Engineer: How does a small protein hold on to a surface where charged and polar side chains are interspersed with hydrophobic ones? That is the problem posed by this site on an HTH marR-type domain-containing protein.

The target sequence is: MTEDKNLQLKTLLLSFREVHQKTRHILNAAAMEKEITIVQLLIADIIKHSPGIHSQDVAKEMKLAKSTVSGTINRMITAGFITTTEHPTDKRCHQLHVTDCGLKKIRETYDIYLENLASLLDIGPEKIETLLSIHDDLLTKIDEVTI

The starting design, an 87-residue minibinder, is: SEFEGKSDEEIAAILIARVDGLIDALKEFRKNNPGASKAEKMAVVKELLDPENEYSDAMDEYVSGDTTPFAAAEERFGQAAVDLLQN

In silico complex, binder last:
């Protein structure tokens, strides 16, 4: 692989990182407006989409240490965002569920987030459709990578 | 640059120390401004989250390494900010 192609590839990957980091910053500010941390919001979103998930599986999906997730989950339970139930076969594992309060926090936070990003639509529907098509092509190529 | 020639552990320690400094700034603001409105508290939180600040520089670097230490620090700052906004 030539040095020019290496630079092009690095530039592409850094562009994804910059977009992600800037949108994450906006999400973080939206979460603060609703008095929830961004880590709590993301954990709640995972639990919402996988009701009954265990904390160790949340930690895997977040790529976080089990101790960090456990501490955050305990604060979320205290704040009333999530509840637990005892696992039917392993009493050391608790099934996690988002409360109505937690669901409201998620919804209100993402409403603020999307409102703050509404100007992204100003680039136009044709460019947005092209970008989505390019992302699909990239994901197809990434899926072909053997690791 | 500041990170040139440093190990991933050294970079993580520097970035974690920056986050702890921002947490101290929140605590000092609360101590020095007990009558602050929620809007004033939110303005401080948003300033410390600003990408032009040391915290944002720290978070911008974590894509290239192990994100576990930065995510733990992010949660510590987030909890300190929520505590300020609620109290």
């Amino acid at each position: 692989m030539t040095e020019d192609k290496n630079l092009q590839l690095k530039t592409l990957l850094l562009s994804f990182r910059e977009v992600h980091q800037k949108t994450r910053h906006i999400l973080n500010a939206a979460a603060m407006e609703k008095e929830i941390t961004i880590v709590q919001l993301l954990i709640a979103d995972i639990i919402k989409h996988s009701p009954g998930i265990h904390s160790q599986d949340v930690a895997k999906e977040m790529k976080l240490a089990k101790s960090t997730v456990s501490g955050t989950i305990n604060r979320m339970i205290t704040a009333g965002f999530i509840t637990t139930t005892e696992h039917p076969t392993d009493k050391r594992c608790h099934q996690l569920h988002v409360t109505d309060c937690g669901l409201k926090k998620i919804r209100e936070t993402y409403d603020i987030y999307l409102e703050n990003l509404a100007s992204l639509l100003d680039i136009g529907p044709e460019k947005i459709e092209t970008l989505l098509s390019i992302h699909d092509d990239l994901l197809t190529k990434i899926d072909e990578v053997t690791i | 640059s500041e990170f040139e020639g440093k190990s991933d552990e050294e970079i993580a320690a520097i970035l974690i120390a920056r986050v702890d400094g921002l947490i101290d700034a929140l605590k000092e603001f609360r101590k020095n401004n007990p009558g602050a409105s929620k809007a004033e508290k939110m303005a401080v939180v948003k300033e410390l989250l600003d990408p032009e600040n040391e915290y944002s520089d720290a978070m911008d670097e974590y894509v290239s390494g192990d994100t576990t230490p930065f995510a733990a620090a992010e949660e510590r700052f987030g909890q300190a900010a929520v505590d300020l906004l609620q109290n």

Analyst: Every structure and binding outcome here comes from computation, with nothing measured. The binder meets the target through its second and third helices. Each trial makes a substitution in the template, meaning the best design so far, and is compared with it.

Engineer: Take T68K first. Binder Thr68, in helix 3, hydrogen-bonds to the backbone of target Lys63 and rests against Ala65.

Analyst: It scores about level with the starting design, which remains the template. The lysine gives up both contacts and lies against target Leu64 instead, so the exchange may be roughly even.

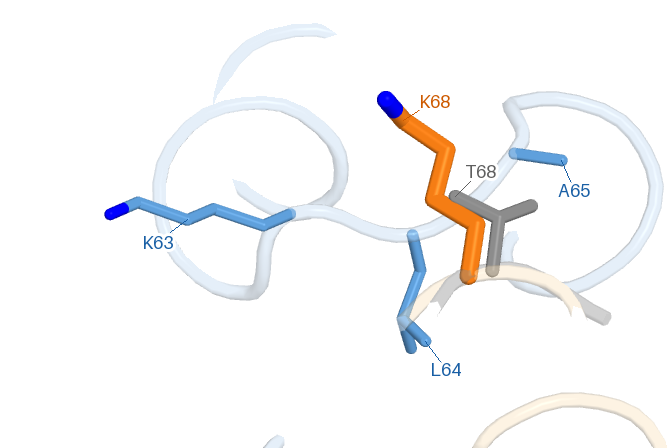
T68K beside target Lys63, Leu64 and Ala65, with the old side chain in gray, the new one in orange and target residues in blue. Dashes in these pictures mark polar contacts in a single prediction; a bond that most other predictions lack is treated as absent in the text.

Engineer: What about D8E? Binder Asp8 is in helix 1 and has no lasting contact with the target.

Analyst: Predicted binding is essentially unchanged, and Asp8 stays. Glutamate keeps the charge and also makes no steady contact, which probably explains the indifference.

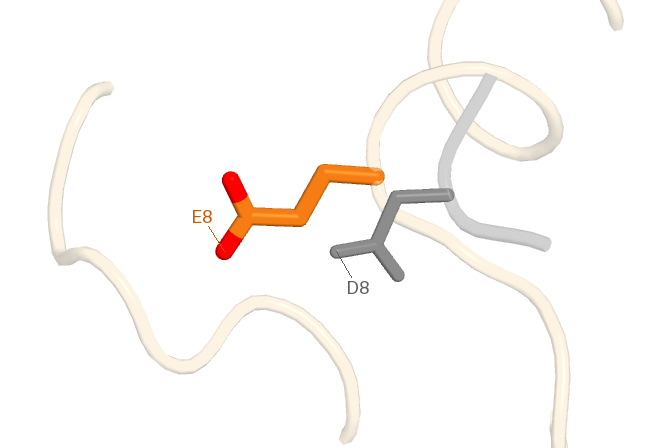
D8E, with no target residue near enough to draw.

Engineer: A72E changes a helix 3 alanine that only grazes the target's Thr68. How does it fare?

Analyst: It is predicted to bind better and becomes the template. Glu72 lies against that threonine and hydrogen-bonds to it. The longer side chain probably helps by reaching a surface that alanine leaves mostly uncovered.

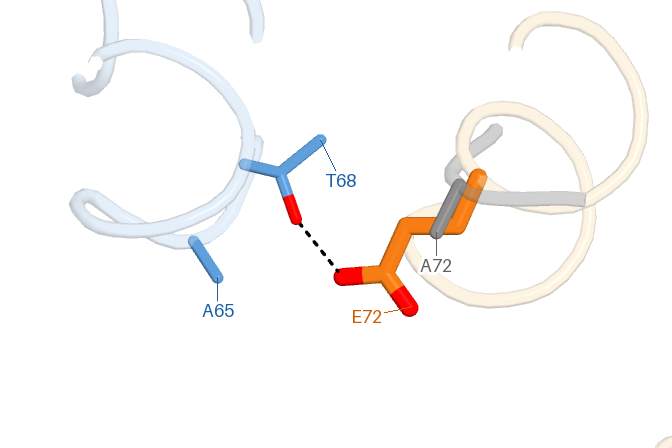
A72E with target Ala65 and Thr68.

Engineer: Next is E75R. Binder Glu75, in helix 3, hydrogen-bonds to target Thr37, touches Thr37 and Val39, and forms a salt bridge with the target's Arg75.

Analyst: This scores far below the template. The new arginine touches target Val39 and Thr68, but the hydrogen bond and salt bridge are gone. A bulky positive side chain near the target's own arginine is likely to be repelled.

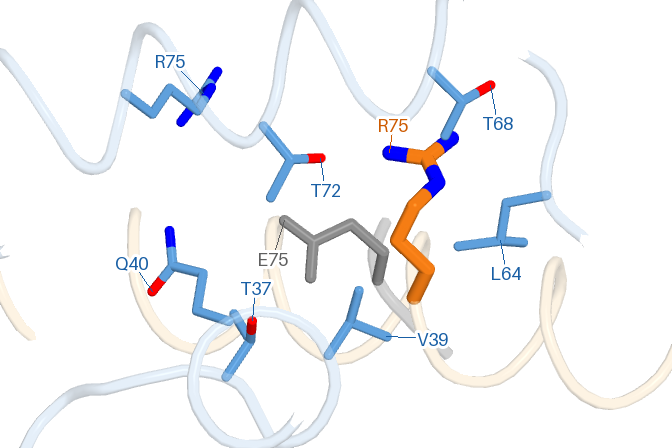
E75R amid target Thr37, Val39, Gln40, Leu64, Thr68, Thr72 and Arg75.

Engineer: And R76D, one position along? Binder Arg76 makes no steady target contact.

Analyst: The variant is expected to be a stronger binder, so the template now carries A72E/R76D. Asp76 has no steady contact in this model either, leaving the gain unexplained by contacts. One possibility is that removing a positive charge suits the neighborhood of target Arg75.

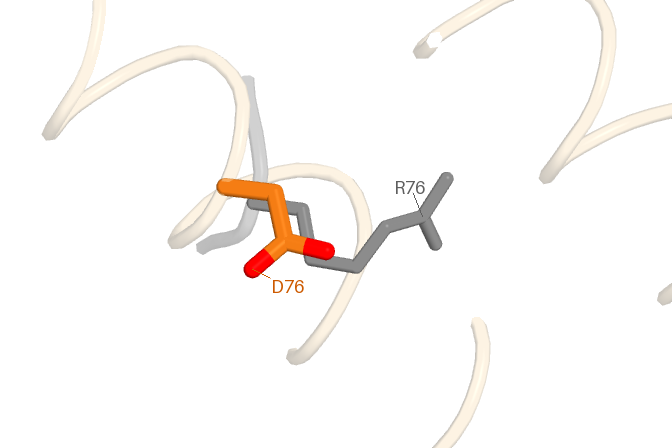
R76D, with no target residue within drawing range.

Engineer: What does E75Q do? In this template, binder Glu75 hydrogen-bonds to target Thr37 and Gln40, sits against Thr37, Val39 and Arg75, and pairs with that arginine's charge.

Analyst: It is predicted to bind worse. Glutamine retains the Thr37 and Val39 contacts but loses Gln40 and Arg75, while binder Met59 gains a backbone hydrogen bond to target Arg17. Glutamine may still pay to shed water from a polar group while getting fewer interactions in return.

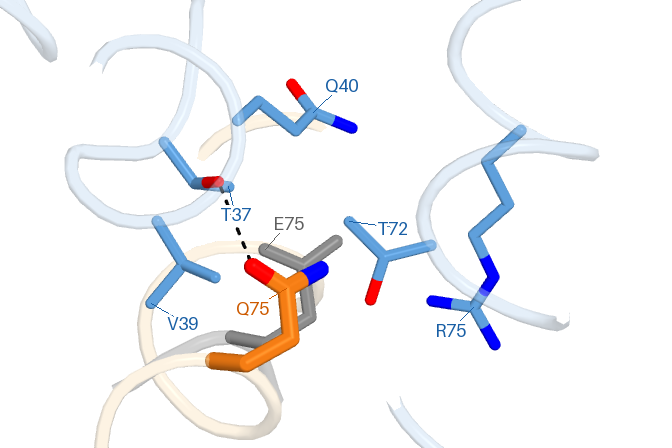
E75Q with target Thr37, Val39, Gln40, Thr72 and Arg75.

Engineer: In helix 2, L49A replaces a leucine resting on target Asn28 and Ala29.

Analyst: That scores below the template. Ala49 makes a backbone hydrogen bond to target His25, and binder Met59 makes one to Arg17, but the leucine's packing is lost. A methyl group is probably too small to cover this stretch of target helix.

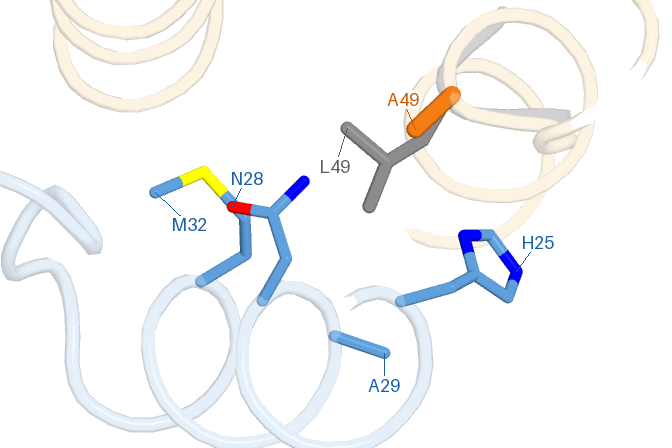
L49A facing target His25, Asn28, Ala29 and Met32.

Engineer: How about Q79Y? Binder Gln79, in helix 3, hydrogen-bonds to target Gln40 and leans on Arg75.

Analyst: A weaker binder is expected. Tyrosine keeps the arginine contact but not the hydrogen bond. Binder Glu75 also loses its bond to Gln40 and its packing against Arg75, and binder Thr68 comes off target Ala65. The ring seems to disturb a polar network that the slimmer amide fits.

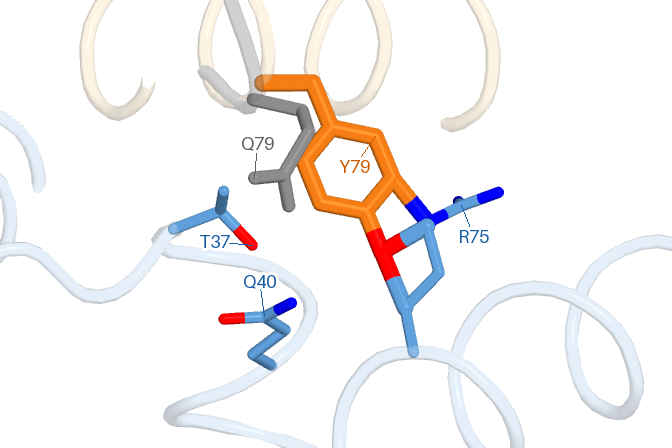
Q79Y near target Thr37, Gln40 and Arg75.

Engineer: Q86N shortens a glutamine at the end of helix 3 that touches and hydrogen-bonds to Glu35, in a target loop.

Analyst: The prediction is worse binding. Asn86 only brushes Glu35, although binder Asp60 gains a backbone hydrogen bond to target Arg17. Both side chains carry an amide, so the likely issue is the reach lost with one methylene.

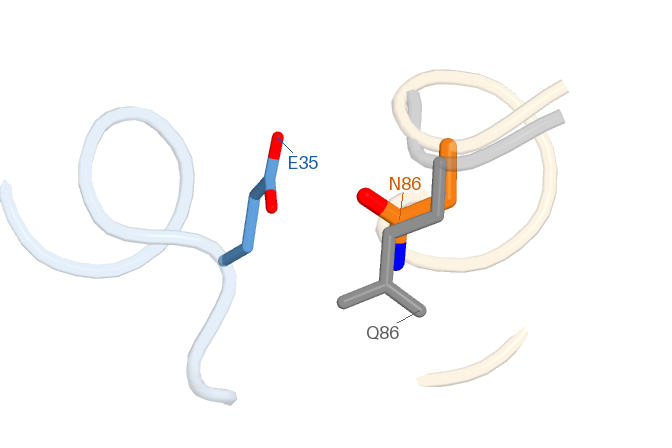
Q86N opposite target Glu35.

Engineer: What happens with V82K? Binder Val82, in helix 3, nestles against target Met32, Glu35 and Ile36.

Analyst: It is predicted to bind much worse. Lysine still touches Glu35 and Ile36 but loses Met32. Binder Glu75 and Gln79 both lose their hydrogen bonds to target Gln40, and Gln86 stops packing against Glu35. A long charged side chain probably fits this hydrophobic spot poorly, even with an acid nearby.

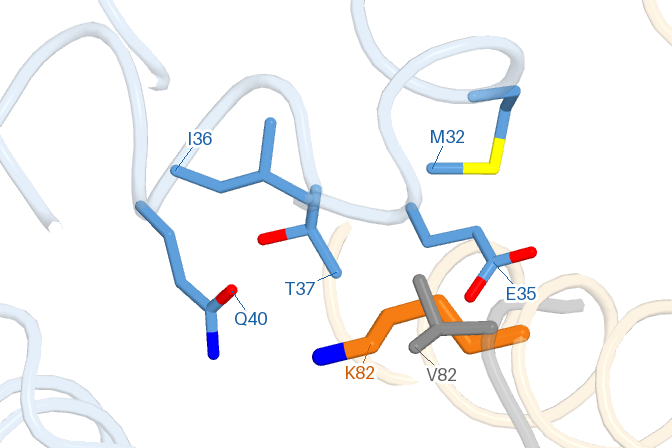
V82K among target Met32, Glu35, Ile36, Thr37 and Gln40.

Engineer: And V82I, replacing the same valine against the same target residues?

Analyst: There is no appreciable change in predicted binding, so valine stays. Isoleucine keeps Met32, Glu35 and Ile36, though packing is lost between binder Glu75 and target Val39, and between binder Gln86 and target Glu35. Taken with lysine, this suggests that the spot favors a branched hydrophobic residue, with room for an extra carbon.

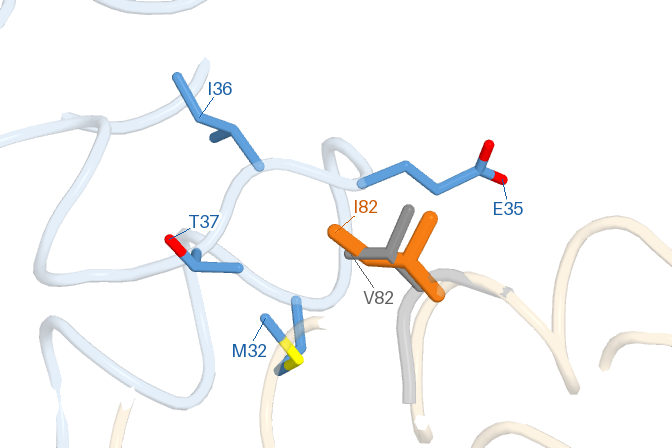
V82I among target Met32, Glu35, Ile36 and Thr37.

Engineer: Next door, A81E replaces a binder alanine in light contact with target Met32.

Analyst: The result falls far below the template. Glu81 does press against Met32, but binder Met42 loses its contact there, and binder Asp60 loses a salt bridge to target Arg17. Putting a carboxylate against a hydrophobic side chain probably costs more in lost hydration than the closer contact returns.

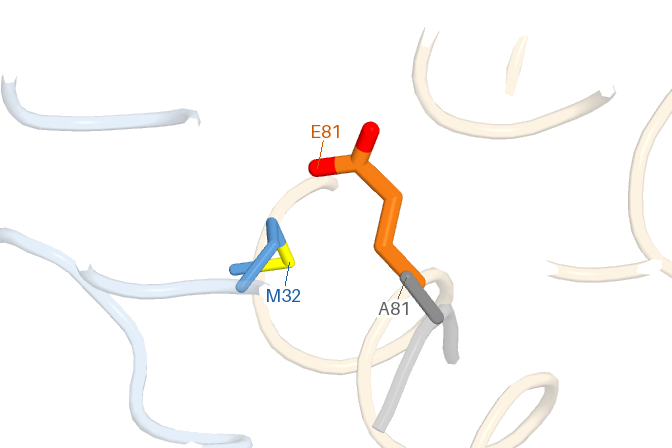
A81E beside target Met32.

Engineer: What about P51Q? Binder Pro51, in helix 2, sits against target His25.

Analyst: It scores above the template and is carried forward, giving P51Q/A72E/R76D. Gln51 itself has no steady target contact, but binder Glu52 and Asn53 now hydrogen-bond to target Asn28, and Asn53 meets His25. Some packing is lost, by binder Met42, Glu75 and Gln86 against target Met32, Arg75 and Glu35 respectively. Removing proline's backbone constraint may let its neighbors settle into more useful positions.

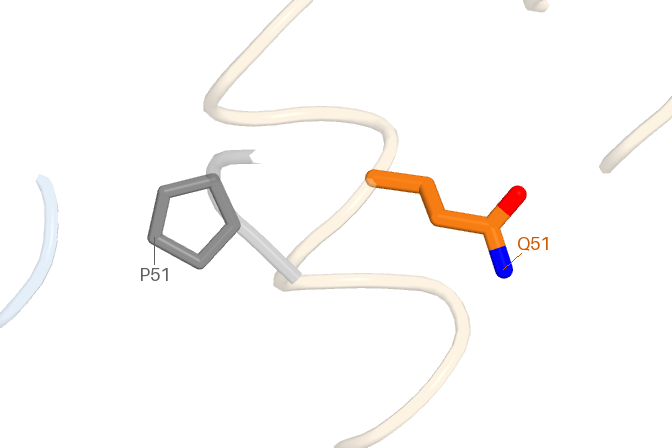
P51Q, with the old binder overlaid on the new pose and no target residue close enough to draw.

Engineer: Now consider E75I. Binder Glu75 currently hydrogen-bonds to target Thr37 and Gln40, touches Thr37, Val39 and Thr72, and bridges to Arg75.

Analyst: The two score about the same, and Glu75 stays. Isoleucine contacts only Val39, and binder Glu52, Ser56 and Thr68 lose hydrogen bonds to target Asn28, Arg24 and the Ala65 backbone. The contacts alone don't explain the tie. Perhaps hydrophobic burial, with no polar group to dehydrate, compensates in a way that glutamine cannot.

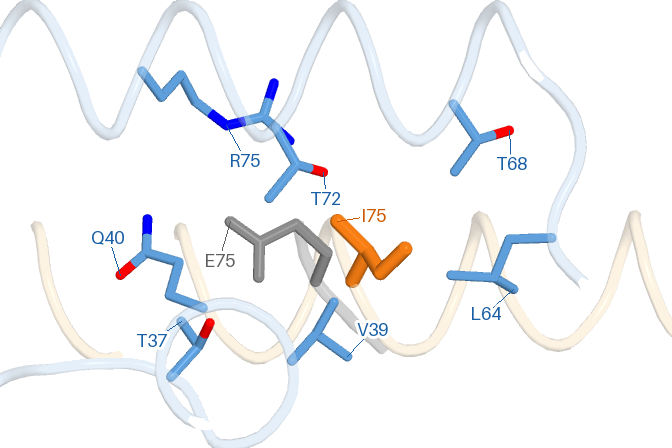
E75I amid target Thr37, Val39, Gln40, Leu64, Thr68, Thr72 and Arg75.

Engineer: How does E75R fare on this template, starting from those same glutamate contacts?

Analyst: It is again expected to be a much weaker binder. The arginine touches only target Thr68. Binder Asp83 picks up a salt bridge with target Arg75, but binder Glu52 loses Asn28 and binder Thr68 loses Ala65. Since isoleucine is tolerated, arginine's charge or length is a likelier cause than the missing acid alone.

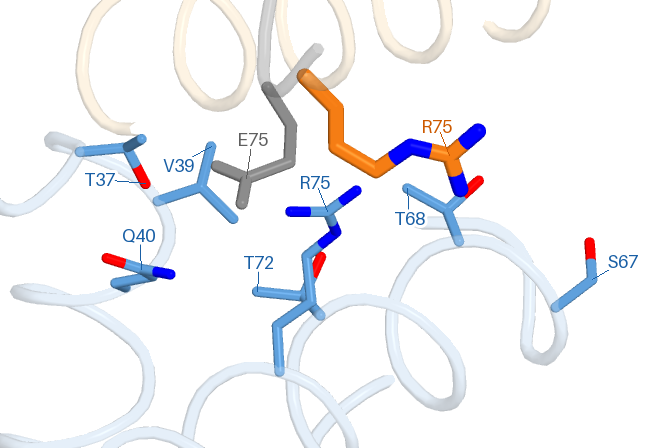
E75R with target Thr37, Val39, Gln40, Ser67, Thr68, Thr72 and Arg75.

Engineer: And Q79Y in this background, where binder Gln79 still bonds to target Gln40 and lies along Arg75?

Analyst: It scores below the template here too. Tyr79 touches target Thr37 and Arg75, and both it and binder Glu75 gain hydrogen bonds to Thr72. However, position 79 no longer bonds to Gln40, and binder Glu52, Ser56 and Glu61 lose contacts with target Asn28, Arg24 and Arg17. Both tyrosine trials suggest that glutamine's fit beside Gln40 is hard to replace with a ring.

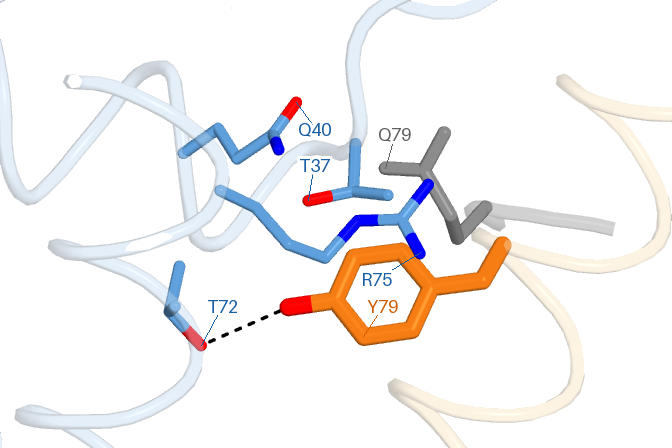
Q79Y near target Thr37, Gln40, Thr72 and Arg75.

Engineer: E52Y changes the helix 2 glutamate that hydrogen-bonds to target Asn28. What follows?

Analyst: Predicted binding holds about steady, and the template is unchanged. Tyrosine just skims Asn28. Binder Glu74 gains packing against target Ile38, while binder Asn53 and Thr68 lose hydrogen bonds and Asp76 loses a salt bridge. The bonds to Asn28 thus appear dispensable, or at least replaceable.

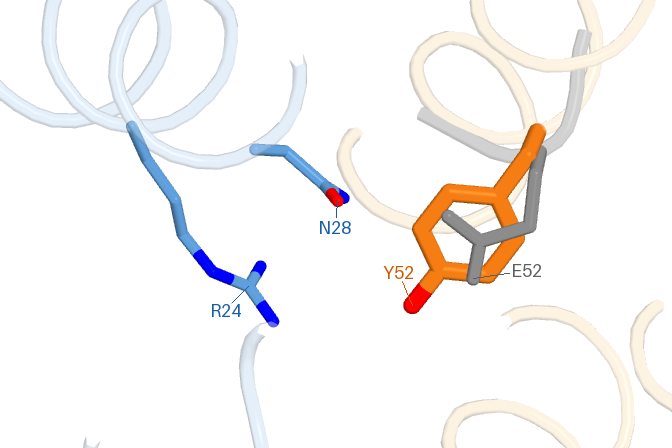
E52Y beside target Arg24 and Asn28.

Engineer: What of E72L? Binder Glu72 touches and hydrogen-bonds to the target's Thr68.

Analyst: It scores on a par with the template, so Glu72 stays. Leucine covers the threonine without a hydrogen bond. With glutamate above alanine and level with leucine, packing probably matters more here than charge.

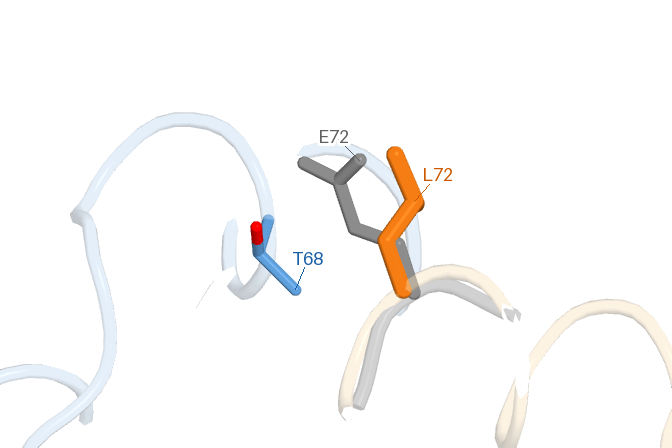
E72L against target Thr68.

Engineer: And D76L? In the present template, binder Asp76 forms a salt bridge with target Arg75.

Analyst: It is expected to bind about equally well, and Asp76 is retained. Leucine hardly reaches Arg75, and binder Glu72 loses its hydrogen bond to target Thr68. The earlier gain at position 76 may therefore owe more to removing arginine than to adding an acid.

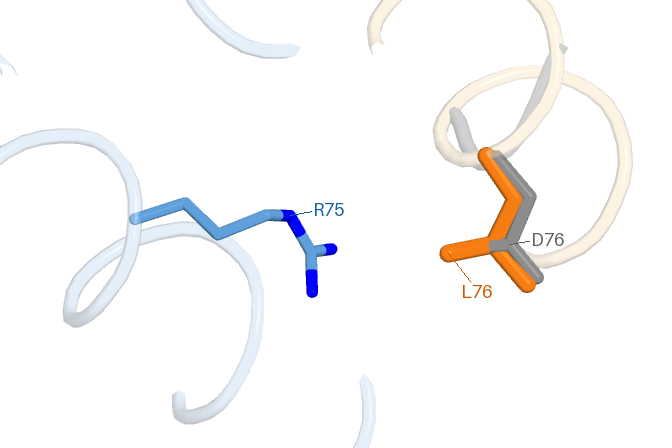
D76L near target Arg75.

Engineer: Which design comes out best overall?

Analyst: P51Q/A72E/R76D, which scores far above the starting design and has a confidently predicted interface.

Its sequence is: SEFEGKSDEEIAAILIARVDGLIDALKEFRKNNPGASKAEKMAVVKELLDQENEYSDAMDEYVSGDTTPFAEAEEDFGQAAVDLLQN

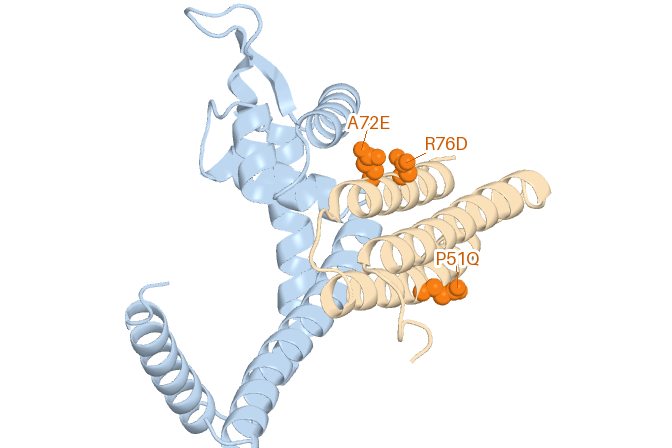
The final complex, with the target in pale blue, the binder in pale orange and the P51Q/A72E/R76D side chains as orange spheres.

Engineer: So what does this target want from a binder?

Analyst: The predictions favor hydrophobic cover along the target from Asn28 to Ile36, with leucine over alanine at binder position 49, valine or isoleucine at 82, and alanine over glutamate at 81. Binder Val45 and Leu85 also cover Met32, while Lys38, Lys46 and Glu74 form salt bridges with target Glu35, Glu33 and Arg24, though no trial tests these positions.

Among the polar contacts, the models prefer glutamine at binder positions 79 and 86, reaching target Gln40 and Glu35. Binder position 75 accepts glutamate or isoleucine, 72 glutamate or leucine, and 76 aspartate or leucine, while 51 does better with glutamine than proline. The predictions argue against tyrosine at 79, a shorter amide at 86, glutamine at 75 and arginine at 76. Above all, they disfavor arginine at binder position 75, facing the target's own arginine, and charged side chains at 81 or 82, beside target Met32.